# Fitting a minibinder to a HigA antidote protein

Let us begin with the surface the binder covered: a largely helical face, where hydrophobic side chains lay among charged and polar ones. It belonged to our target, a HigA family addiction module antidote protein from Enterobacterales, possibly just one domain of it.

Target sequence: MDTIKREPTTVGEMLTEEFLKPLDMSQEFFGQKLGMSRKVINQICTDKRRLTFDEAVNMAILLNTDPDFWINVQAAHDRWQARQEINKRIDNGVQPLFKAAHI

Starting binder, 84 residues: SMTIEEYVKEGIEYLRSDNHADFFRLMAKFGRENPDKVDEIVEKLLEALKDDPELAKIVVNTFSTLNIIFAIPASGKSIEEAMQ

Predicted structure:
Amino acid sequence: MDTIKREPTTVGEMLTEEFLKPLDMSQEFFGQKLGMSRKVINQICTDKRRLTFDEAVNMAILLNTDPDFWINVQAAHDRWQARQEINKRIDNGVQPLFKAAHI
Amino acid sequence: SMTIEEYVKEGIEYLRSDNHADFFRLMAKFGRENPDKVDEIVEKLLEALKDDPELAKIVVNTFSTLNIIFAIPASGKSIEEAMQ
């Protein structure tokens, strides 16, 4: 019963609030180290762009986190969001192909 | 303000609900506000999680990263100097 009750931290919040700001690291400098433009870094920081697998791995290397840290941050928010979206779409008429009693 | 025991309780709730990101942020907040108690909260978390080595590993990894993040500003170096 330990389901996520509120929206977890996003990738953009984690990167901005817990890495870039405390380290006084600009988006421009971070982008140069990742081989990405400042515009793309800003899109990640404002949650307008998802991390690719390669980007998540490169961020873990650059920021000295566990290899799967950024993958897990993104996945935790994705899991929460999927539950919100599934409920909304069922309420709007999308139905499962199978009922639990048939499976 | 929250006590160390309240931080431990909330942190374990995040870990057991598979919300490692908010656990990380909660511990970052604790370490910024209570830098002299970081070893203490780690010990309390590991004792509370002695029955769950997978979650205990998440605690160790979280504080390994946070200790680096805390050390660079405390050194007085810019991030560019620290990463050279």

Every structure here was modeled, and every ranking was a prediction of binding drawn from the modeled interface, with nothing measured. Each step made substitutions in the running best, initially this starting binder, and was compared with it.

## 1. R25→Y/I79→L

Binder R25, in helix 2, hydrogen-bonded to target T9, lay against M14 and formed a salt bridge with E18. Binder I79, in helix 5, rested on target L23 and M25.

The pair ranked far lower, and the model could not place the binder reliably. Losing arginine's charge was a plausible cause, though the leucine could have contributed.

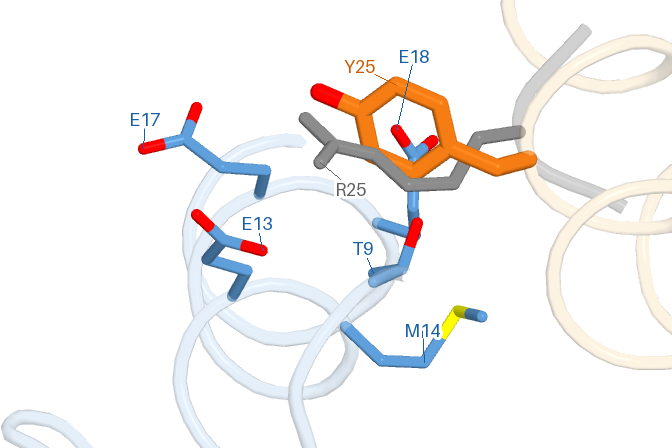
R25→Y near target T9, M14 and E18, with the old side chain gray, the new one orange and target residues blue. Dashes in these pictures mark polar contacts in a single prediction; the discussion ignores those that don't recur across predictions.

## 2. H20→R

Binder H20, in helix 2, had no lasting contact with the target.

Arginine ranked higher and entered the running best. It formed salt bridges with target D66 and D68, lay against F69 and N72, and made a backbone hydrogen bond with N72. Binder D18 also gained hydrogen bonds to N72. A long, positive side chain apparently suited this acidic patch.

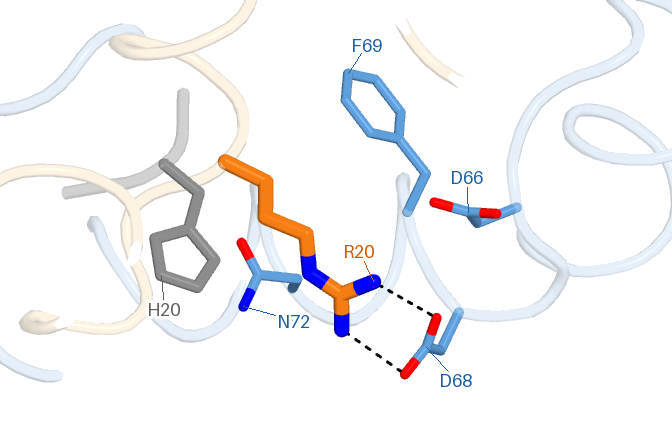
H20→R with target D66, D68, F69 and N72.

## 3. S17→A

Binder S17, in helix 1, only grazed target R79.

The ranking held level, so serine stayed. Alanine made the same glancing contact, suggesting that the hydroxyl added little.

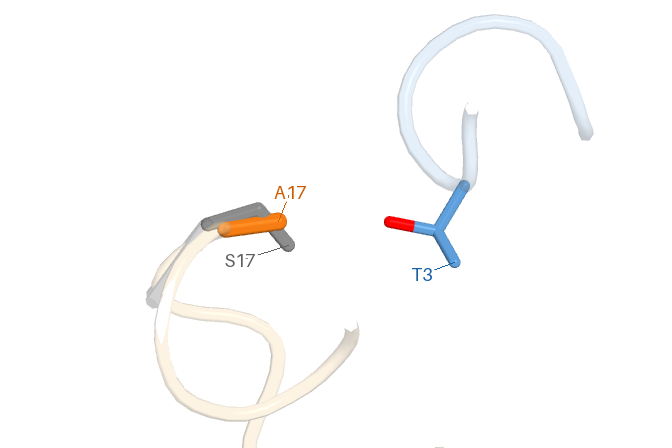
S17→A with target T3.

## 4. R20→T/P73→Q

Binder R20 bridged target D66 and D68, while binder P73, in helix 4, brushed target P22.

This pair ranked about the same and was set aside. Threonine lost the salt bridges, and binder D18 lost its bonds to target N72, but glutamine settled against target P22. That gain may have offset the losses.

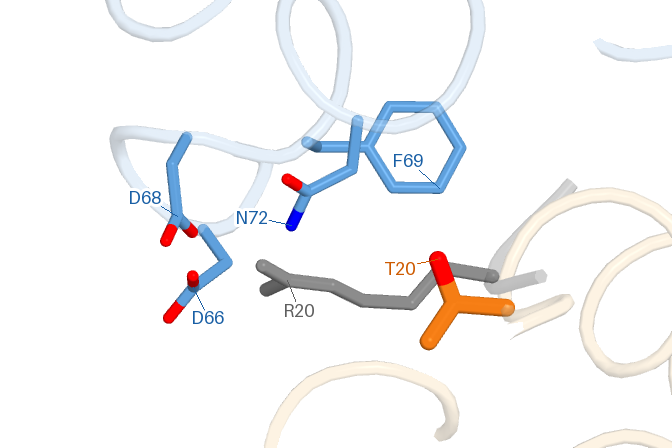
R20→T with target D66, D68, F69 and N72.

## 5. I4→E

Binder I4, in helix 1, sat clear of the target.

Glutamate left the ranking essentially unchanged and was not kept. It too found no partner, probably explaining the indifference.

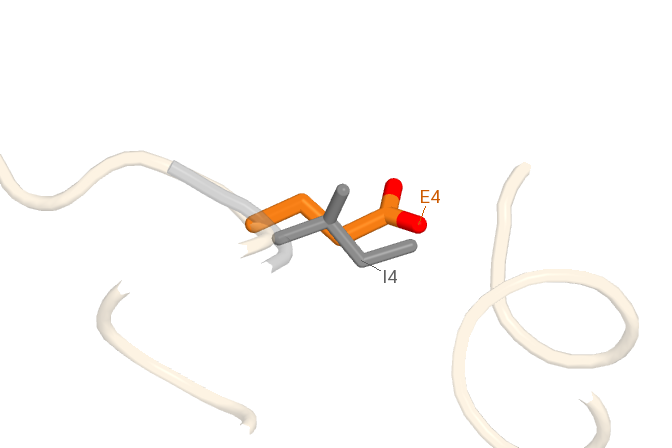
I4→E, with no target residue close enough to draw.

## 6. S17→A/A21→G

Binder S17 skimmed target R79, and binder A21, in helix 2, pressed against target T9, M14 and V73.

Together the substitutions ranked higher, and both were carried forward. Glycine only brushed target M14, F69, N72 and V73, while binder E10 and Y14 met target T3, and binder D18 leaned on R79. Since S17→A alone had been neutral, glycine was the likelier cause, perhaps because removing a methyl group eased a tight fit.

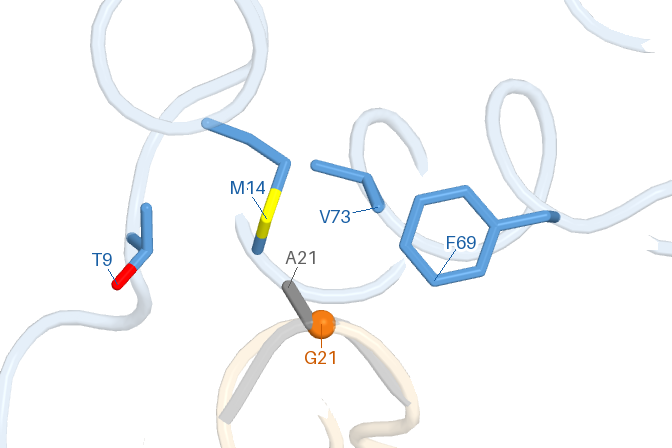
A21→G with target T9, M14, F69 and V73.

## 7. Y14→R/A28→D

Binder Y14, in helix 1, lay against target T3. Binder A28, in helix 2, just reached target E18.

The design ranked lower and was dropped. Arginine found no stable partner, aspartate put negative charge beside target E18, and binder R32 lost its salt bridge to that glutamate. Repulsion seemed likely, although neither substitution was tested alone.

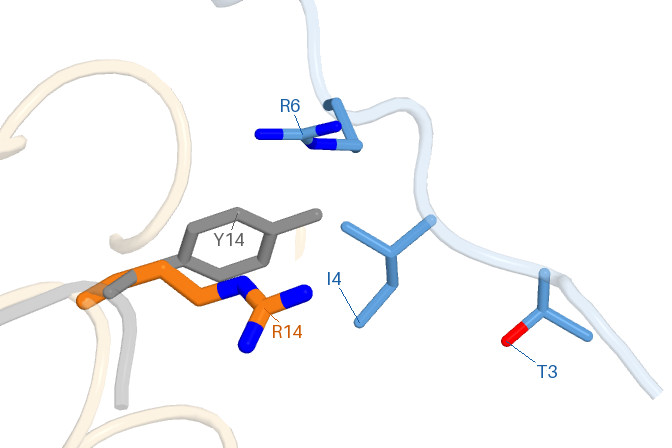
Y14→R with target T3, I4 and R6.

## 8. E13→P/R20→T

Binder E13, in helix 1, lightly touched target M1 and T3. Binder R20 engaged target D66, D68 and N72.

A lower ranking followed, leaving the running best in place. Threonine again gave up the salt bridges, and proline lost touch with the target. Proline may also have strained its helix, so the blame could not be divided.

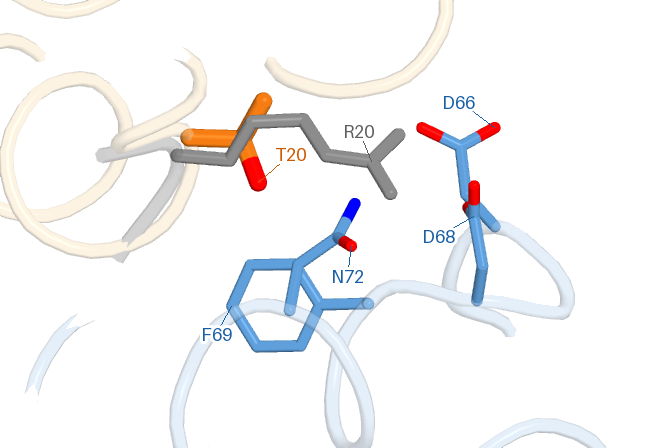
R20→T with target D66, D68, F69 and N72.

## 9. E10→Y/R20→Y

Binder E10, in helix 1, rested on target T3, and binder R20 paired with target D66 and D68.

The two tyrosines ranked level with the running best and were not adopted. Y10 only skimmed target M1 and T3. Y20 lacked the salt bridges but kept the packing and backbone hydrogen bond with target N72, hinting that bulk could partly substitute for charge.

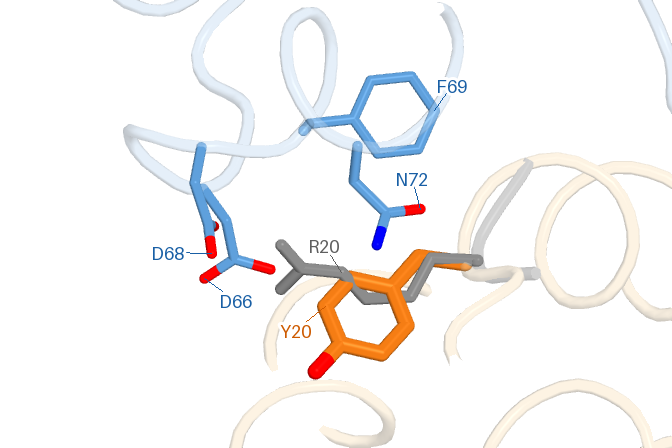
R20→Y with target D66, D68, F69 and N72.

## 10. E80→I

Binder E80, in helix 5, leaned on target F29.

The ranking hardly moved, and glutamate stayed. Isoleucine met the same ring, so extra hydrophobicity apparently bought nothing here.

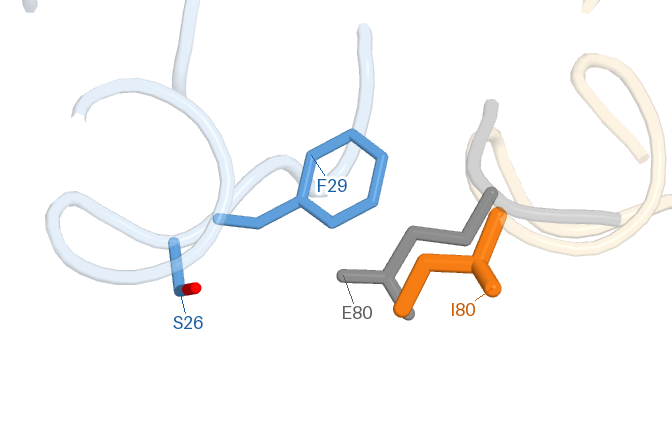
E80→I with target S26 and F29.

## 11. R20→S/N61→E

Binder R20 and N61, the latter in helix 4, shared target D66, through a salt bridge and a hydrogen bond respectively.

This combination ranked lower and was discarded. Serine fell short of the target's aspartates, while glutamate brought a like charge next to D66. Either change could have hurt.

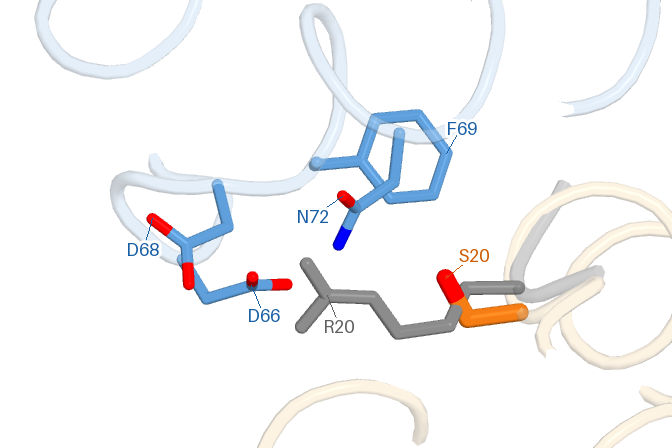
R20→S with target D66, D68, F69 and N72.

## 12. I72→L

Binder I72, in helix 4, sat against target L23.

Leucine ranked about equally and was not retained. It preserved that hydrophobic contact, which seemed to accept either shape, although binder R20 lost its bridge to target D66.

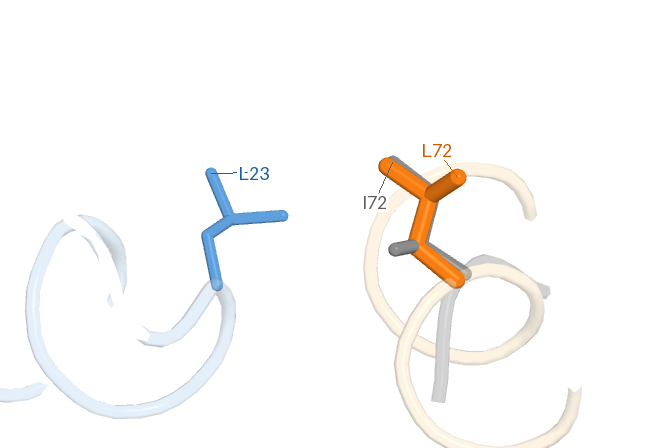
I72→L with target L23.

## 13. E13→D/E80→T

Binder E13 grazed target M1 and T3, and binder E80 lay on target F29.

No clear change in rank resulted, so neither was kept. Aspartate still brushed target T3, while threonine no longer held F29. Both original contacts looked dispensable.

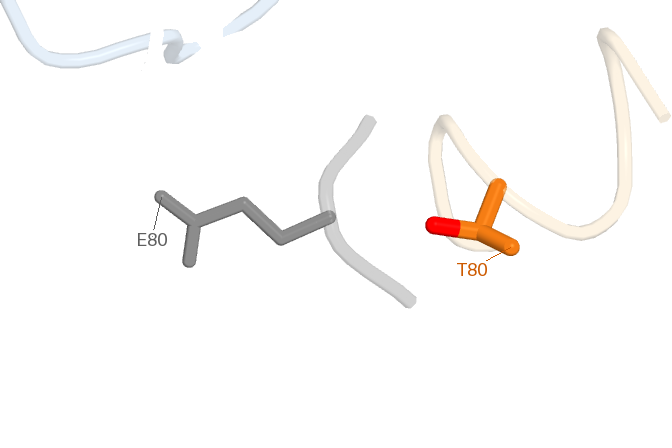
E80→T, with the old binder laid onto the new pose and no target residue close enough to draw.

## 14. Y14→L

Here binder Y14, resting on target T3, was replaced on its own.

The result was a tie, and tyrosine remained. Leucine scarcely reached T3, so the ring appeared unnecessary. That pointed more suspicion at A28→D in step 7, without clearing the arginine.

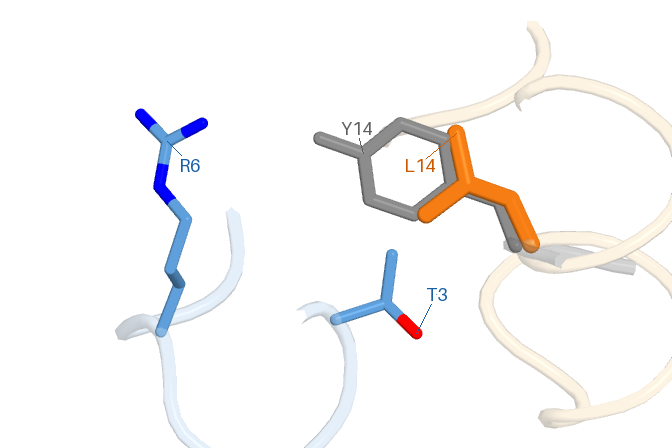
Y14→L with target T3 and R6.

## 15. N19→D/R20→S

Binder N19, in the loop before helix 2, lay against target A76. Binder R20 held target D66, D68 and N72.

The variant ranked lower and went no further. Serine hydrogen-bonded to target N72 but made no salt bridges, and aspartate only brushed target P8, N72 and A76. The shift toward negative charge near an acidic patch may have been costly.

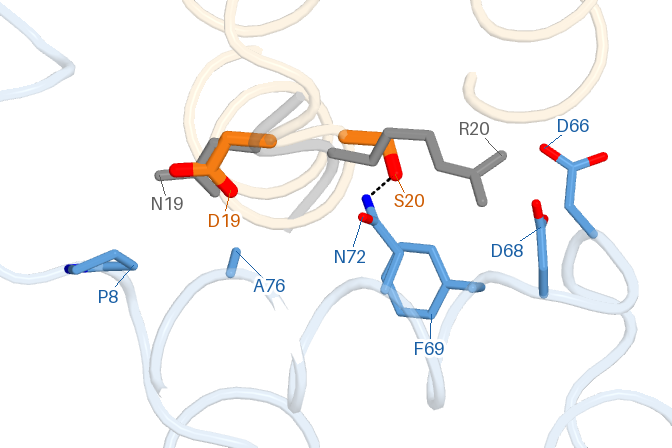
N19→D/R20→S with target P8, D66, D68, F69, N72 and A76.

## 16. E10→V/G21→E

Binder E10 touched target T3, while binder G21 lay close to target M14, F69, N72 and V73.

These substitutions ranked far lower and were rejected. Valine lost T3, glutamate pressed against target V73, and binder D18 lost its hydrogen bonds to target N72. A large, charged side chain in a tight, mostly hydrophobic spot was the likeliest problem, though valine's share was unknown.

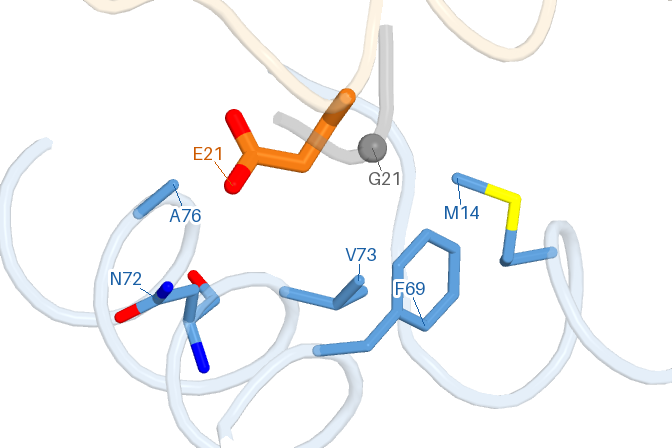
G21→E with target M14, F69, N72, V73 and A76.

## What this target wanted

The best design came from step 6 and carried S17→A/H20→R/A21→G. It ranked far higher than the start, with a confidently predicted interface.

Its sequence: SMTIEEYVKEGIEYLRADNRGDFFRLMAKFGRENPDKVDEIVEKLLEALKDDPELAKIVVNTFSTLNIIFAIPASGKSIEEAMQ

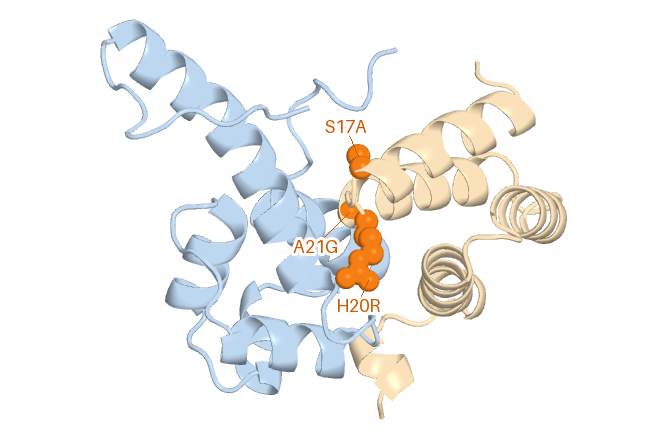
The final complex, with the target pale blue, the binder pale orange and side chains that differ from the start as orange spheres.

The predictions favored a long, positive side chain at binder position 20, facing target D66, D68 and N72, and minimal bulk at 21. Binder R25 and R32 supplied positive charge at target E18, D18 paired with target R79, and D22 and N61 hydrogen-bonded to target T9 and D66 respectively.

Hydrophobic residues carried the rest: binder F24 against target F19 and F69, and binder I69, I72 and I79 around target L23. Several of these contacts were never varied, so their importance was inferred from the model.

The predictions tolerated changes at binder positions 4, 17, 72 and 80, and leucine at 14. They argued, always through paired substitutions, against acids at 21, 28 or 61, tyrosine at 25 and, in most combinations, a short side chain at 20.